Engineer: What is the target, and where does the binder sit?

Analyst: It is a DUF3291 domain-containing protein from Rhodobacterales. The site is mostly helical, with an adjoining loop. The structures and binding effects here are computed, not measured.

Engineer: We start from an 84-residue minibinder.

Target: MKHPAGHHLAELNLGILKYDWDDPRVQDIVNGLDLVNGVAQRAPGFVWMMNEETMDSEQNDPEGAMGGNPRMASTLSVWESVETLEHFVWNTVHKRFYDRKDEWYDMGAALRFVMWWVPEGHRPTMAEAMERFRHLEKHGESDFAFGWSSIKSAELWKTKACGTGQAA

Starting binder: SEGEIMLEAQLRLNKEAETATPEELENIMEEAYQHAKDWSIKNAKSLVHYLKSLAKDLNPEHRKIVEKYIKLLEELVEEKKAAQ

Here is the predicted structure of the unmutated complex.
Amino acid sequence: MKHPAGHHLAELNLGILKYDWDDPRVQDIVNGLDLVNGVAQRAPGFVWMMNEETMDSEQNDPEGAMGGNPRMASTLSVWESVETLEHFVWNTVHKRFYDRKDEWYDMGAALRFVMWWVPEGHRPTMAEAMERFRHLEKHGESDFAFGWSSIKSAELWKTKACGTGQAA
Amino acid sequence: SEGEIMLEAQLRLNKEAETATPEELENIMEEAYQHAKDWSIKNAKSLVHYLKSLAKDLNPEHRKIVEKYIKLLEELVEEKKAAQ
Repeated sequence: MKHPAGHHLAELNLGILKYDWDDPRVQDIVNGLDLVNGVAQRAPGFVWMMNEETMDSEQNDPEGAMGGNPRMASTLSVWESVETLEHFVWNTVHKRFYDRKDEWYDMGAALRFVMWWVPEGHRPTMAEAMERFRHLEKHGESDFAFGWSSIKSAELWKTKACGTGQAA
Repeated sequence: SEGEIMLEAQLRLNKEAETATPEELENIMEEAYQHAKDWSIKNAKSLVHYLKSLAKDLNPEHRKIVEKYIKLLEELVEEKKAAQ
């Protein structure tokens, strides 16, 4: 996938928790996401992330783009490039959360991941993100919406936990 | 792994850097610096980037401590480049 000039990378990571957000059985992932998001905001190449209040509103709105699933656990962010996002995820998120994902997420719904290009300065809405996600599901990978399998450097994702992330 | 050690330092700093005593902050920074001696150039640079962002949010006394270690880490990065 070629990085167009004057563009940043948008990313949506979406999963469905097995239990309600306040259930003790998901507190390790709930607390861990907050901590990791704090580190992400200071990582090389980080540009922007949808704040928690807006994300909670989007996830719980039955008239909204996501359909109002209160167990949805999502991150919507913008990075300077695929390389910066990949470096952060591989170095930080992979070991802490990916090996234990079956404890917290409904794997029947699978973890979902979509990327797309946005002009510099653009901040995607959840409606935009869900359009890209649904396009990826329906039509497969393209310049409009892609996953890790479109990125040659993502072989690290395929050789271990990344392979299981692709299946999500 | 060096990425996991770096993450632990960053998580600790996010939690503690603002509220730690100057001595406690110095100790956290010194420990991270000693680990970074064994890291790749890429990871050492990632820590420098993180610390520059963190320093902007700290009071002047704590910022001065973090900036000292930014300089040490930048020197370390240059030493690593020269050794390649």

Is binding worse or better with binder mutations L11K and Y50R?

Analyst: Far worse, by prediction. Leu11, in the binder's first helix, packs against target Leu35 and Val39, while Tyr50, in its third, rests on target Arg42. The mutant has no reliable pose. Positive charges probably suit neither a hydrophobic patch nor a neighbouring arginine.

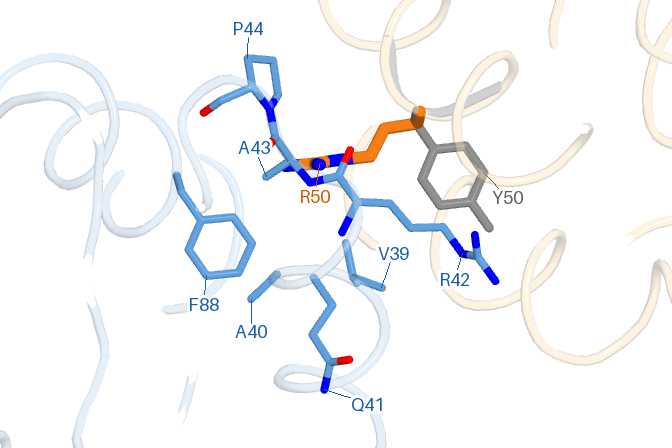
Y50R overlaid on the earlier pose near target Val39 and Arg42, with the old side chain gray, the new orange and target residues blue. Here and below, any dashes link polar atoms that lie close in one sampled model; the text goes by what most predictions agree on, which may be fewer bonds.

Engineer: Is the E4R, L7R, Y50L mutant a stronger binder than the starting design?

Analyst: No, it is predicted to be far weaker, with no dependable pose. Originally, Glu4 lies against target Lys95, and Leu7 against target Val39 and Thr92. The arginines may bring repulsion and bury charge, while Leu50 gives up the ring beside target Arg42.

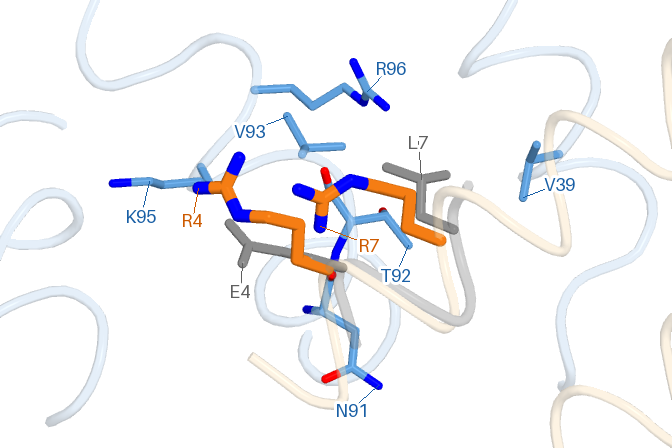
L7R and E4R overlaid on the earlier pose near target Val39, Thr92 and Lys95.

Engineer: Do L7F and V66I weaken binding?

Analyst: No, they strengthen it in the model, and both carry forward. Phe7 keeps leucine's contacts and adds target Val36, plausibly filling the hydrophobic patch better. Position 66, in the fourth helix, makes no lasting contact either way, though it could matter indirectly. Binder Lys42 also gains a salt bridge to target Glu83.

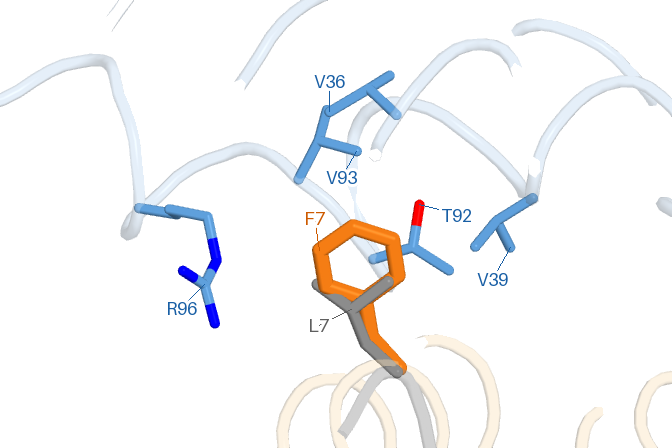
L7F beside target Val36, Val39 and Thr92.

Engineer: Is binding worse or better with F7L, Q10M and N14D?

Analyst: Predicted binding is far worse, and the pose is uncertain. The mutant removes the Phe7 ring, replaces Gln10 against target Val39, and changes Asn14, which hydrogen-bonds to target Arg42 and the Gly38 backbone. Aspartate cannot donate a hydrogen bond as asparagine does, but the mutations' effects cannot be separated.

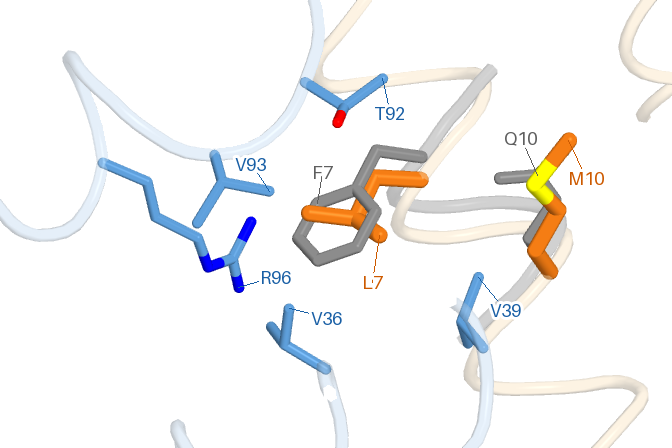
F7L and Q10M near target Val36, Val39 and Thr92.

Engineer: Does the S53D, L54D mutant bind more strongly than the best design so far?

Analyst: No, far more weakly by prediction, without a settled pose. In the third helix, Ser53 hydrogen-bonds to target Arg42 and Leu54 packs against it. Acids might seem ideal there, but binder Asp57 already supplies one, and more may crowd charges while sacrificing packing.

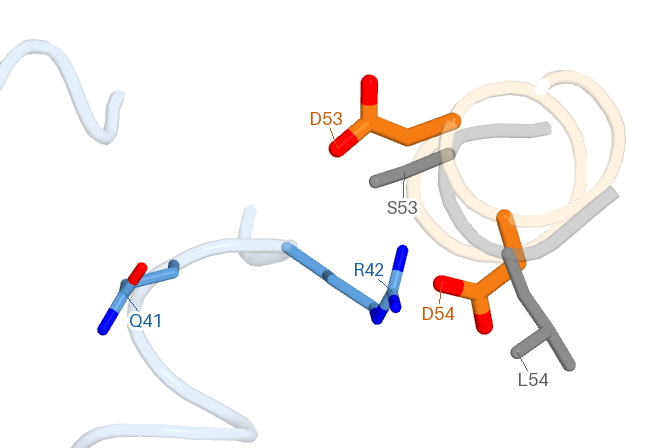
S53D and L54D overlaid on the earlier pose beside target Gln41 and Arg42.

Engineer: Do F7Y and K42H weaken binding?

Analyst: Yes, the model says they do. Tyr7 trades target Val36 for Arg96, perhaps because its hydroxyl prefers polar surroundings. Binder His42 gains a hydrogen bond to target His87 but loses the salt bridge to target Glu83.

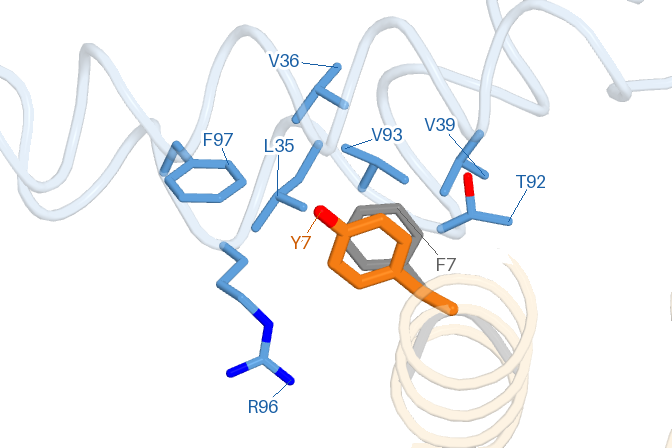
F7Y among target Val36, Val39, Thr92 and Arg96.

Engineer: Is binding worse or better with N14E, K42E and S46Y?

Analyst: Better, as modelled, and all three are kept. Glu14 replaces asparagine's hydrogen bonds with a salt bridge to target Arg42 and packing along Leu35, Gly38 and Val39. Binder Glu42 gives up target Glu83 but hydrogen-bonds to His87, a bond binder Asn43 loses. Tyr46, in the third helix, keeps serine's contact with target Pro44 and adds His87. The broader coverage may explain the gain, though no mutation earns individual credit.

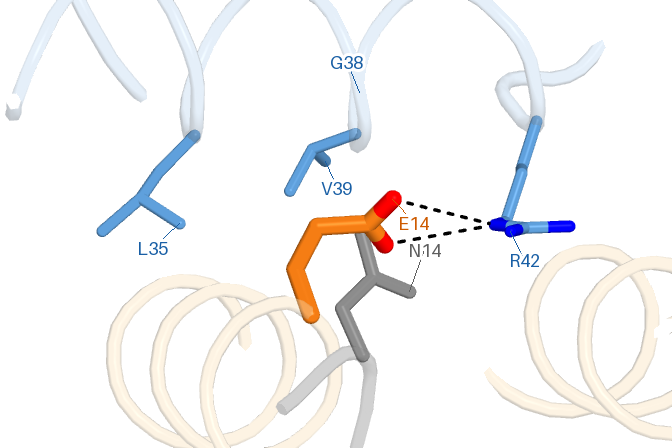
N14E beside target Leu35, Gly38, Val39 and Arg42.

Engineer: Is the E8Y, D57Q mutant stronger than the best design so far?

Analyst: No, it is expected to be weaker. Glu8 forms a salt bridge with target Arg96, and Asp57 with target Arg42. Both replacements still hydrogen-bond to those arginines, and Tyr8 adds packing, but that apparently cannot replace the paired charges.

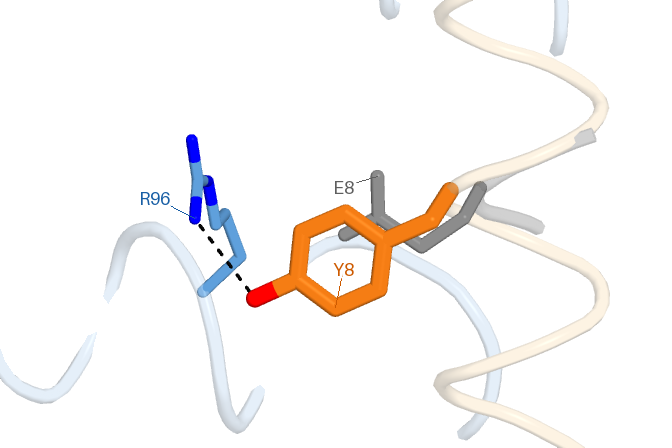
E8Y beside target Arg96.

Engineer: Do L11I, E14M and E42D weaken binding?

Analyst: Yes, greatly, in the prediction. Leu11 reaches target Leu35, Val36 and Arg96, whereas Ile11 touches only Leu35. Met14 keeps the packing but loses the salt bridge to target Arg42. The shorter binder Asp42 only grazes target His87, losing the hydrogen bond. Shape, charge and reach may all contribute.

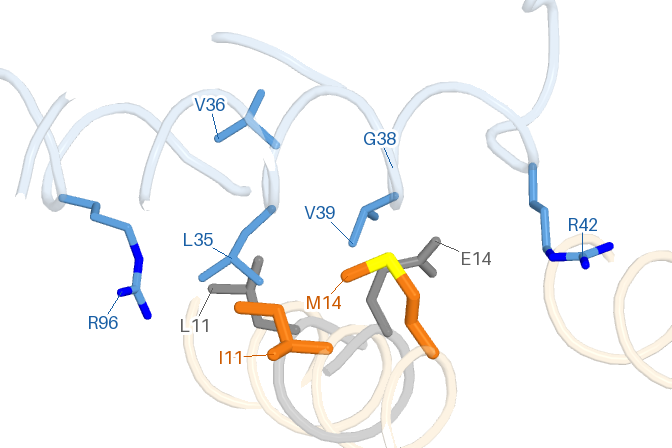
E14M and L11I near target Leu35, Val36, Arg42 and Arg96.

Engineer: Is binding worse or better with A32M, Q34K and P60D?

Analyst: Neither; predicted binding is about the same, so they are not kept. These positions, in the binder's second and fourth helices, have no sustained target contact before or after.

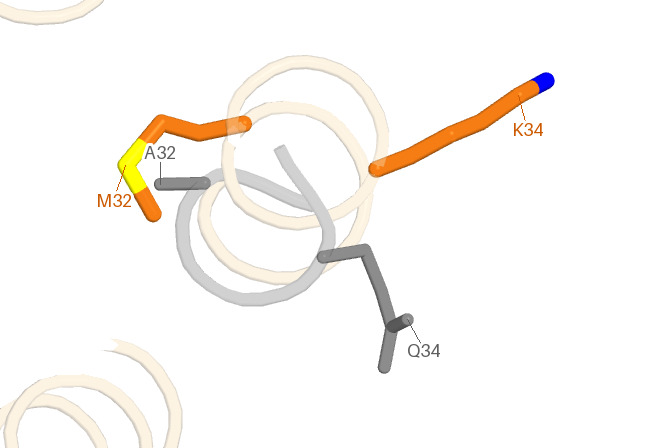
A32M and Q34K, with no target residue close enough to draw.

Engineer: Is the E14D, N59S mutant a stronger binder than the best design so far?

Analyst: No, it is computed to be far weaker. Asp14 retains the salt bridge to target Arg42 and hydrogen-bonds to the Val39 backbone, but loses glutamate's packing. Binder Leu11, Lys15 and Tyr50 also lose hydrophobic contacts. This suggests that length matters alongside charge, although loop position 59, which makes no steady contact, could contribute.

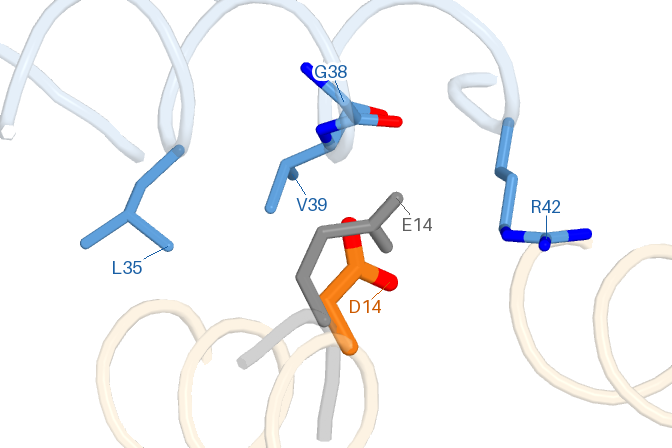
E14D beside target Leu35, Gly38, Val39 and Arg42.

Engineer: Do N43T, S53W and L54W weaken binding?

Analyst: Yes, predicted binding falls sharply and the pose changes. Positions 53 and 54 leave target Arg42, with Trp53 meeting target Leu35 and Phe97, and Trp54 meeting Arg96. The rings may be too bulky for the original arrangement. Thr43 loses asparagine's faint contact with target His87.

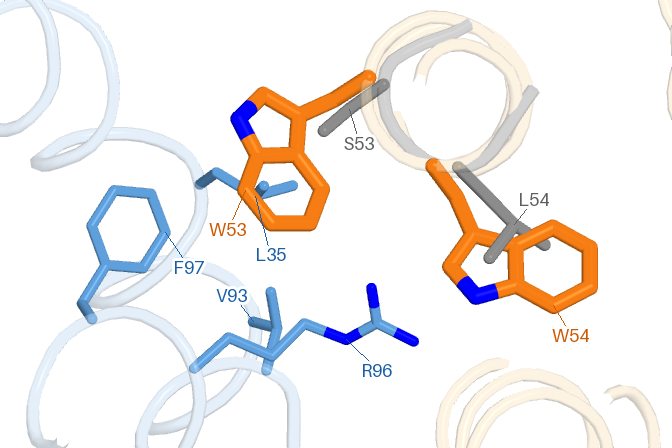
S53W and L54W near target Leu35, Arg96 and Phe97, with the old binder overlaid on the new pose.

Engineer: Is binding worse or better with G3F, K15H and E42V?

Analyst: Far worse, the model suggests. Phe3, like glycine, only brushes target Asn91, and His15 keeps lysine's contact with target Leu35. Binder Val42 loses the hydrogen bond to target His87, though that alone may not explain so large a drop.

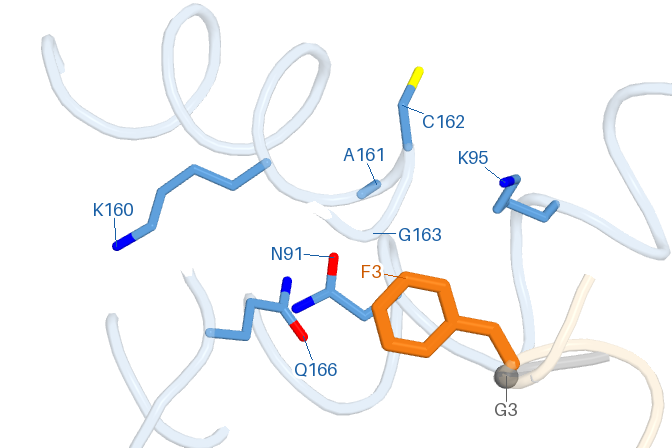
G3F near target Asn91 and Lys95, with the old binder overlaid on the new pose.

Engineer: Does the E14P, L54I mutant bind more strongly than the best design so far?

Analyst: No, it is predicted to be far weaker, with no trustworthy pose. Proline removes Glu14's salt bridge to target Arg42 and probably distorts the first helix. Isoleucine may also fit that arginine less well than Leu54.

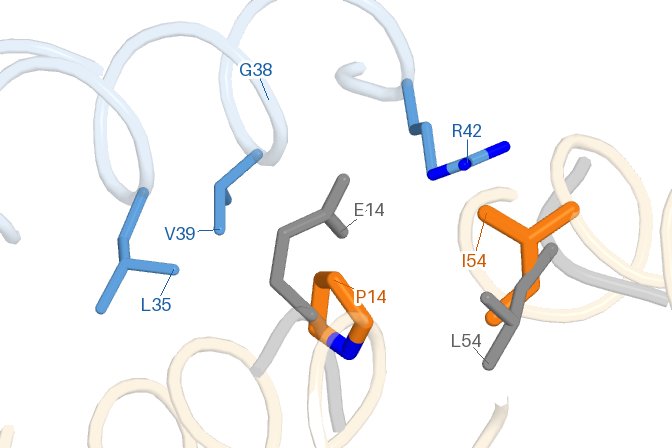
E14P and L54I overlaid on the earlier pose near target Val39 and Arg42.

Engineer: Do E42Y, H49I and L54W weaken binding?

Analyst: Yes, substantially, as computed. Binder Tyr42 replaces the hydrogen bond to target His87 with packing. His49 covers target Ala43 and Pro44, but Ile49 reaches only Pro44. Trp54 still touches target Arg42, yet binder Ser53 loses its hydrogen bonds there, possibly through crowding.

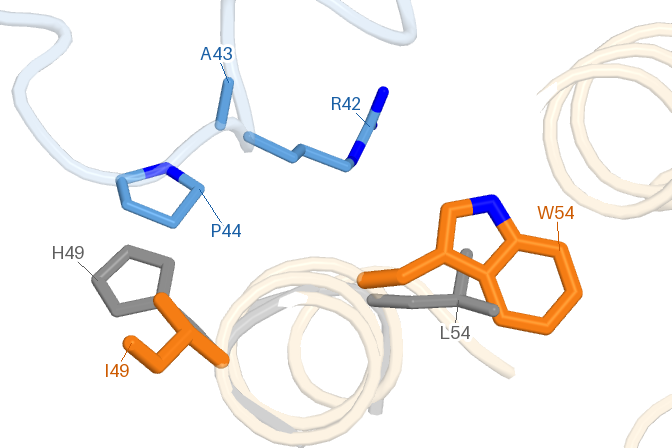
H49I and L54W beside target Arg42, Ala43 and Pro44.

Engineer: Is binding worse or better with G3S and Q10M?

Analyst: Better, by prediction, and both are kept. Ser3 still only skims target Asn91, and Met10 packs against target Val39 as glutamine does, so the contacts do not explain the gain. Methionine may suit valine better, which would point to its companion mutations in the earlier Q10M mutant's decline.

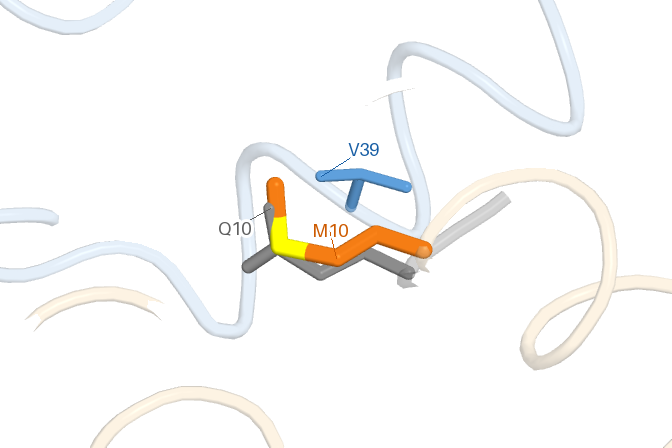
Q10M beside target Val39.

Engineer: Which design is best overall?

Analyst: The one carrying G3S, L7F, Q10M, N14E, K42E, S46Y and V66I. It is predicted to bind far better than the start, with a confidently modelled interface.

Final binder: SESEIMFEAMLRLEKEAETATPEELENIMEEAYQHAKDWSIENAKYLVHYLKSLAKDLNPEHRKIIEKYIKLLEELVEEKKAAQ

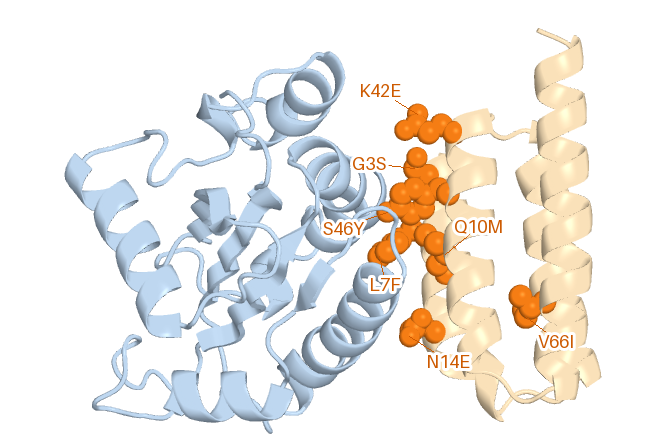
The final complex, with the target pale blue, the binder pale orange and side chains that differ from the start as orange spheres.

Engineer: What does this target want from a binder?

Analyst: The predictions favor hydrophobic Phe7, Met10 and Leu11 over the target's Leu35, Val36 and Val39 patch. Around target Arg42, they favor a long acid at binder position 14, with Tyr50, a small hydrogen-bonding Ser53, Leu54 and Asp57. Binder Glu8 pairs with target Arg96, binder Glu42 hydrogen-bonds to target His87, and the Tyr46 and His49 rings cover target Ala43 and Pro44.

Most mutations come in groups, so the cautions are tentative. The predictions disfavor positive charges at binder positions 7, 11 and 50, aspartate or tryptophan at 53 and 54, aspartate or proline at 14, and neutral replacements for the salt-bridging acids.